The starting design is a 72-residue helical minibinder that lays its first two helices against a NifU-like protein from Actinomycetes. All structures and binding outcomes here come from computation, and none has been measured.

Target: MTEPEKIEQFRRTLAQDGYHLAVAESPGSVVVTITADPESCNDCLAPKAVLRGMLAPALGVPPEDIELRYPGEAGEDTEGKNT

Starting design: SREMRLREFKEFLKKLKKEVKSMSKKTKMKIKRLALTTKNILKEEMKKEGPKELYYEVFEEIDELIEVIDNN

In silico complex, binder last:
């Protein structure tokens, strides 16, 4: 299990700016998905490399093991629920 | 190891200090908030593992990043 207290700290930080953080474990990596409130700006997030680097100590993994998905980039079937 | 992770993070912070100067004010503020959150997390880690010089080196790098953000 990841360290939920550390993840919650980042979740609160991102929520202040209108972003929602979801963490999912995958074989060989940790997938971090960021979604934005409907009127939030997708370009207002820190660059991926920056967020990945800050998350790594909290997740206890190297940044290269973090698969970071920003809003609008998740065109894959990660959340296959649509209308 | 934990020590290797902290050294990698310190190098990341040094590189970020150079890159943040060209970022927008809005992006800098988001980075500052993330850095403060990470600092708090690492302080809790140090309480569990005991104080080590490497932790203080990382805290100093975080503080320098924040200073660069605040002054640029």

From helix 1, binder F9, F12 and L16 cover a patch formed by target V50, G53, M54 and P57. Helix 2 runs from the target loop around C44 to the target helix bearing K6, F10 and T13, setting binder L34 against target F10, L51 and M54. Binder K30 and R33 form salt bridges with target D17, and binder E45 forms one with target K6. Each mutant is compared with the parent, meaning the best design so far.

R33W with T37Y, both in helix 2, is predicted to be very harmful. W33 gives up the salt bridge to target D17 and only grazes target T13. Y37 rests on that threonine, but loses T37's hydrogen bond to it and the packing on target Q9 and F10. Other contacts along the helix also vanish, suggesting that the bulky rings disturb its seating.

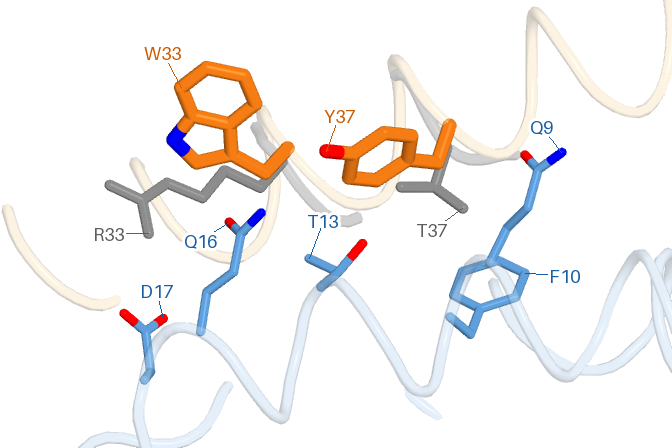
T37Y and R33W near target Q9, F10, T13, Q16 and D17, with old side chains gray, new ones orange and target residues blue. The close-ups each come from a single predicted structure, whose polar contacts are dashed; the text counts only contacts that most of the models share.

F9Y in helix 1, paired with L65V in helix 3, is expected to reduce affinity. Y9 keeps target G53 and P57 but leaves M54, and the shorter V65 loses a faint contact with the same methionine. A hydroxyl may suit this nonpolar patch poorly, though either replacement could be responsible.

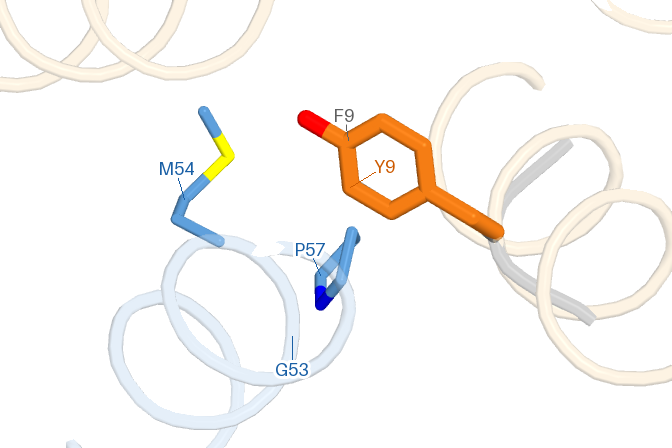
F9Y beside target G53, M54 and P57.

The helix 2 mutant L34I, E45Q is predicted to be neutral. I34 still packs on target L51 and M54, although it no longer reaches F10. Q45 trades the salt bridge with target K6 for a hydrogen bond, so an uncharged polar partner appears adequate for this lysine.

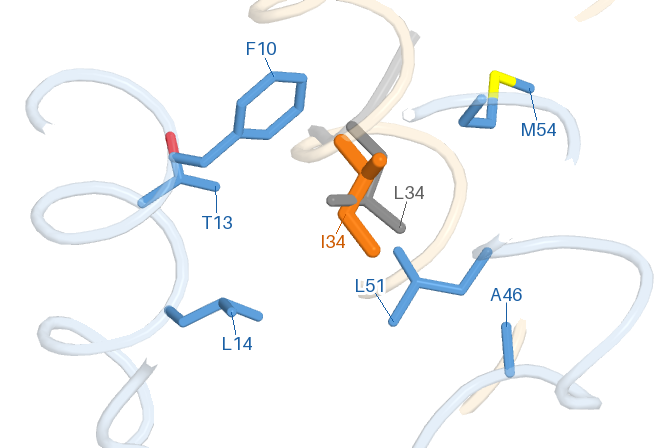
L34I among target F10, T13, L14, A46, L51 and M54.

Combining F9W with K30A is predicted to be harmless. W9 leaves target M54 but stays on P57 and hydrogen-bonds to the backbone of G53. A30 keeps target C44 while losing L45 and the D17 salt bridge. Meanwhile, binder K26 and T27 find new contacts at target C41 and D43, so gains may be offsetting losses.

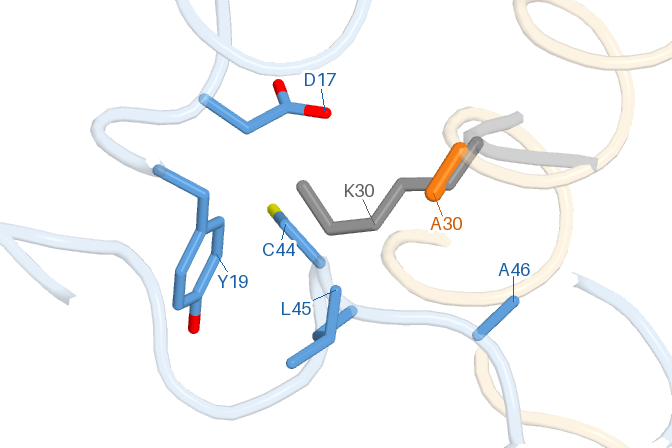
K30A near target D17, Y19, C44, L45 and A46.

M23K, in the loop after helix 1, together with E45Y is expected to leave affinity about unchanged. K23 loses the methionine's light touch on target P47 and V50. Y45 cannot form a salt bridge with target K6, but it packs on M1, K6 and A58 and hydrogen-bonds to the A58 backbone, which plausibly compensates.

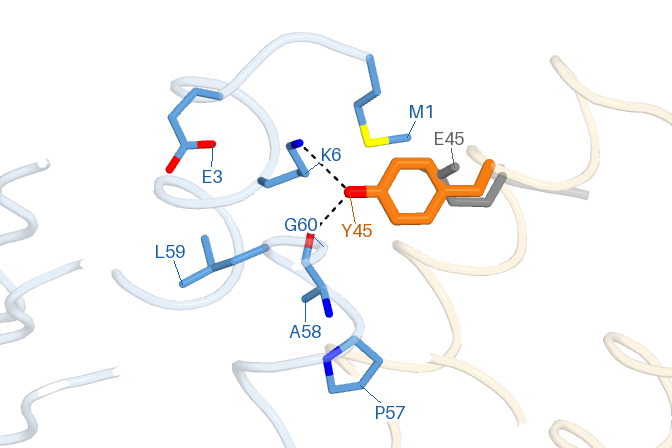
E45Y with target M1, E3, K6, P57, A58, L59 and G60.

For F9N with E45K, the prediction is strongly deleterious. The small, polar N9 retains only target P57, letting go of G53 and M54. K45 hydrogen-bonds to the target P57 backbone, but puts a positive charge beside target K6. Lost nonpolar cover and charge repulsion are both plausible causes, and this mutant cannot separate them.

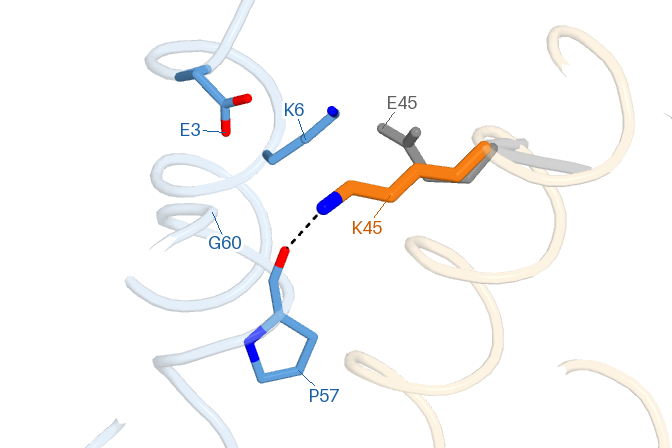
E45K near target E3, K6, P57 and G60.

F9M plus K26R is predicted to be harmful. R26, near the start of helix 2, packs on target C44 just as lysine does. M9 is hydrophobic, yet holds only target P57 and loses G53 and M54. That points to position 9, where a flexible chain may be a poor substitute for a broad ring.

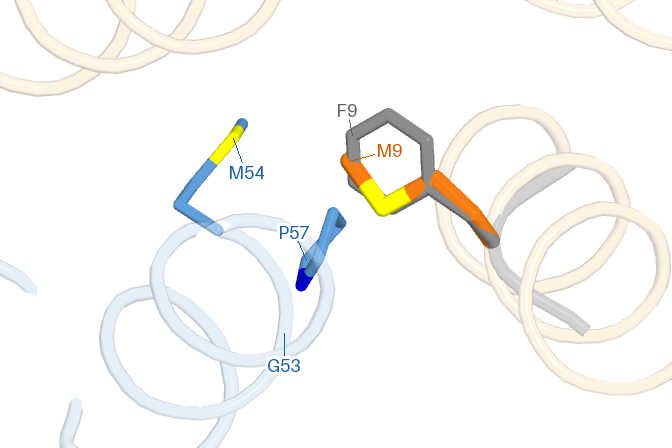
F9M beside target G53, M54 and P57.

The neighboring replacements R33Y and L34E are predicted to be neutral together. Y33 drops the salt bridge to target D17 and merely brushes T13, so losing that bridge is probably not enough to account for the R33W, T37Y result. E34 keeps leucine's packing on target F10, L51 and M54. A carboxylate is normally costly in such nonpolar surroundings, and the contacts do not explain its tolerance.

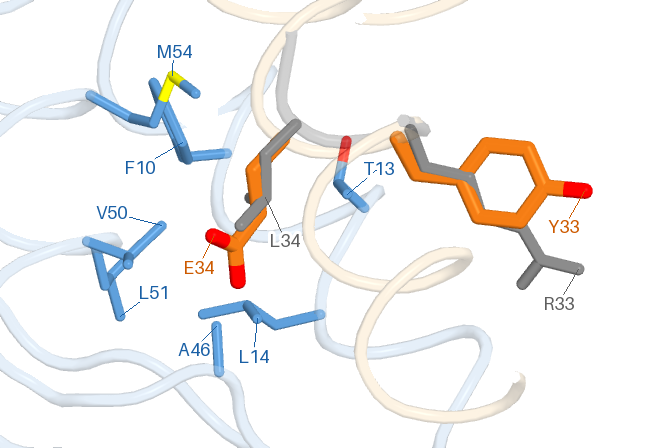
L34E and R33Y near target F10, T13, L14, A46, V50, L51 and M54.

In helix 1, F9I with L13M is expected to lower affinity. I9 stays on target P57 but loses G53 and M54. M13 packs on target M54 more fully than leucine does, while binder A35 and T38 lose their contacts with it. Reaching the methionine from the next helical turn apparently does not make up for these losses.

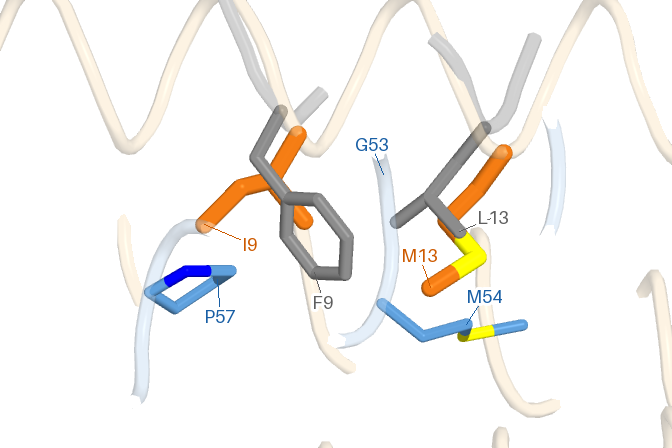
F9I and L13M by target G53, M54 and P57.

The pair I31V and R33H, in helix 2, is predicted to be harmless. V31 is slightly smaller than isoleucine and still packs on target V50. H33 loses the salt bridge to target D17 and barely reaches T13. The bridge again looks dispensable, perhaps because binder K30 can pair with the same aspartate.

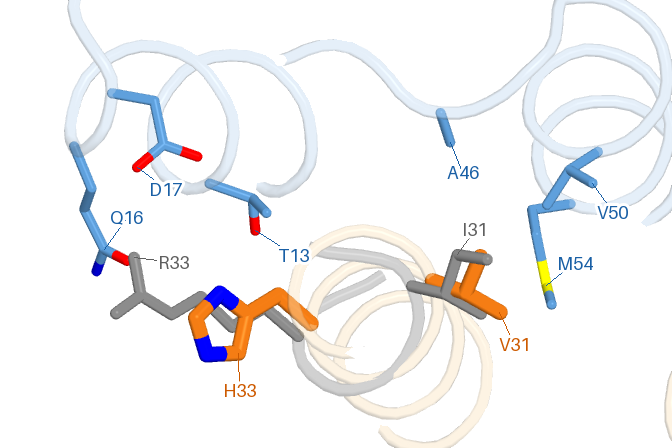
I31V and R33H with target T13, Q16, D17, A46, V50 and M54.

Little change in affinity is expected from K26E with A35S. E26 packs on target C44 despite the reversed charge, as lysine and arginine do, suggesting that this contact relies on the side chain's carbon stem. The more polar S35 keeps only a marginal contact with target M54.

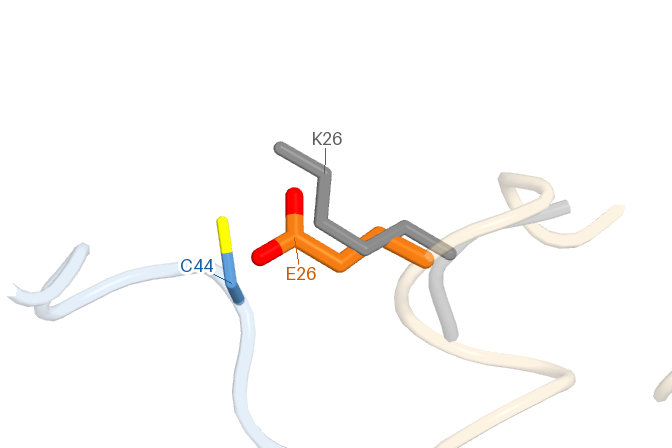
K26E beside target C44.

N40E in helix 2 and G50D in the following loop are predicted to be jointly neutral. Neither original residue has a lasting contact with the target. E40 just skims target Q9 and D50 stays clear, so the added charges probably have little to act on.

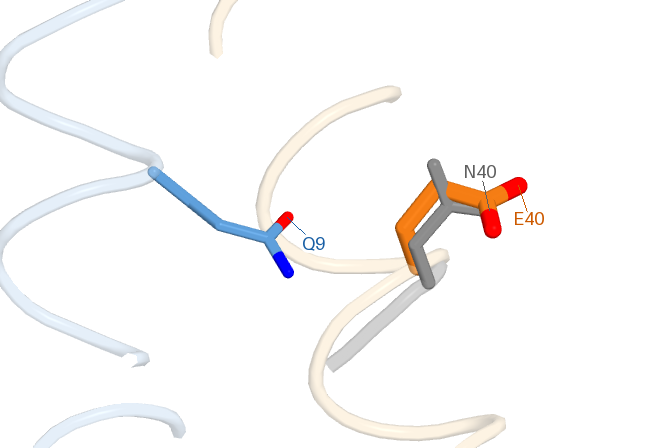
N40E near target Q9.

The mutant carrying I31L and T38V is also predicted to be neutral. L31 keeps target V50 and adds M54. V38 exchanges threonine's hydrogen bond to the target M54 backbone for packing on F10 and M54. Binder L34 and A35 lose that methionine, so its cover seems redistributed with no net gain.

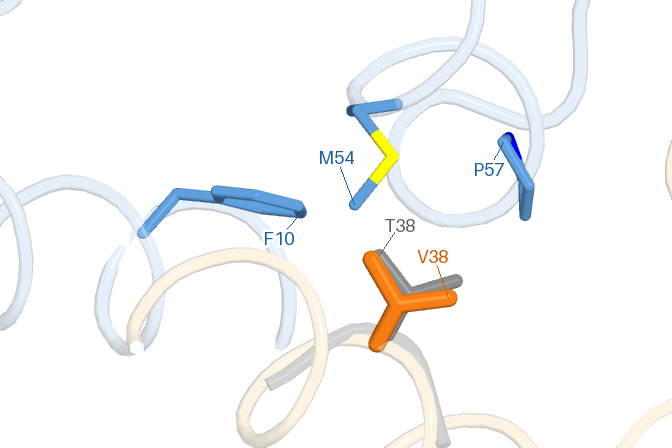
T38V with target F10, M54 and P57.

R33K with T38A is predicted to be beneficial. K33 preserves the salt bridge to target D17. A38 gives up the hydrogen bond to the target M54 backbone and lies only lightly against F10 and M54. Elsewhere, binder R2 gains a hydrogen bond to the target P57 backbone, while binder A35 and E45 lose some packing. Alanine favors helices and may let helix 2 settle more comfortably, but the contacts offer no clear explanation, and neither replacement is tested alone. Both are carried forward in the new parent.

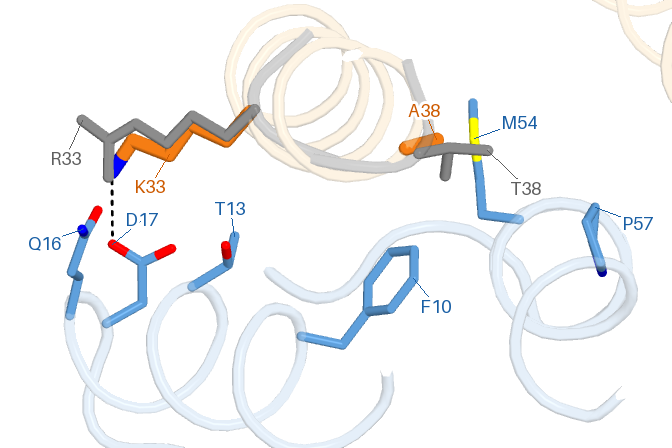
R33K and T38A near target F10, T13, Q16, D17, M54 and P57.

On this parent, N40D with K48R is predicted to be harmless. D40 loses a faint contact with target Q9, and R48 only brushes target M1, where lysine packs. Both lie at the margin of the interface, which may be why loosening them matters little.

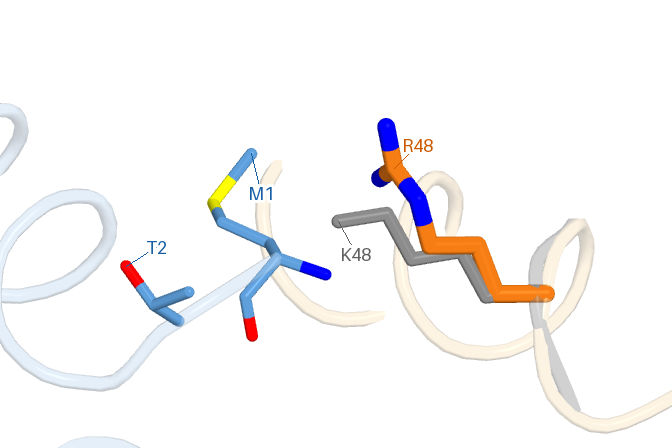
K48R beside target M1 and T2.

R2E in helix 1, combined with T27I in helix 2, is expected to enhance affinity. E2 gives up arginine's contacts with target P57 and makes no lasting ones of its own, but it removes a positive charge near target K6. Where T27 barely reaches target P47, I27 packs on C44, L45 and A46, and binder M23 now settles on P47. Relieved repulsion and hydrophobic cover of this loop could each contribute. Both replacements are kept.

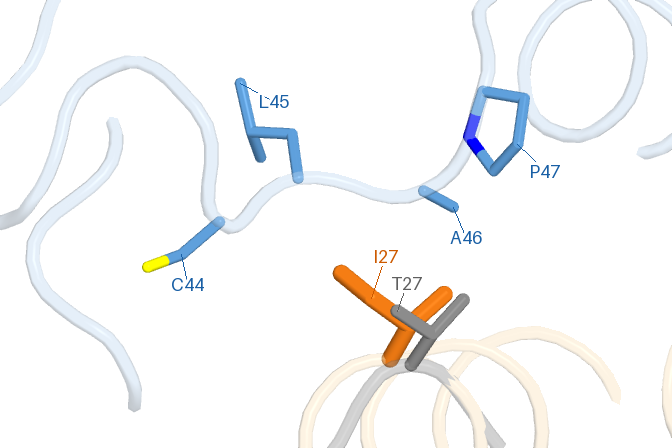
T27I against target C44, L45, A46 and P47.

The best design overall carries R2E, T27I, R33K and T38A. It is predicted to bind far better than the starting design, and its interface is modelled with confidence.

Final design: SEEMRLREFKEFLKKLKKEVKSMSKKIKMKIKKLALTAKNILKEEMKKEGPKELYYEVFEEIDELIEVIDNN

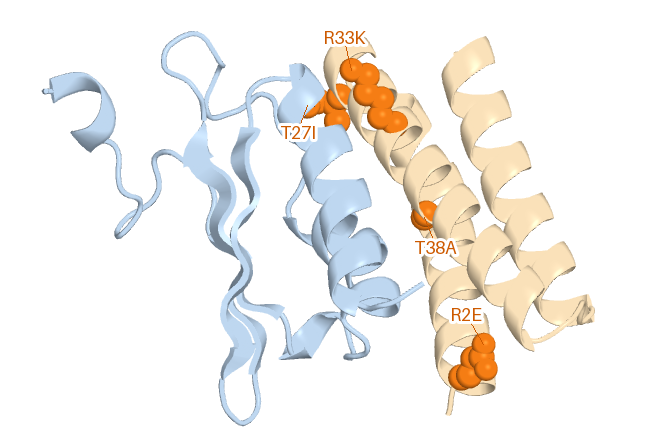
The final complex, with the target pale blue, the binder pale orange and side chains that differ from the start as orange spheres.

For this target, the predictions favor nonpolar cover from V50 to P57, supplied by binder F9, F12, L16, I31 and L34. Position 9 appears to want phenylalanine: tryptophan is tolerated in one pairing, while mutants with tyrosine, methionine, isoleucine or asparagine all fare worse, though each has a second replacement. Positions 31 and 34 are more forgiving. The target loop from C44 to P47 is well served by hydrophobic I27 and M23, and binder T37 and I41 cover target Q9 and F10, with T37 also hydrogen-bonding to target T13.

Around this core, the favored design has a small alanine at 38, lysines at 30 and 33 facing target D17, and glutamate at 45 facing target K6, although each of these salt bridges can be lost in some pairing. The predictions argue against bulky rings at 33 and 37 together, against smaller or non-aromatic side chains at 9 and, more tentatively, against positive charge near target K6 from binder position 2 or 45.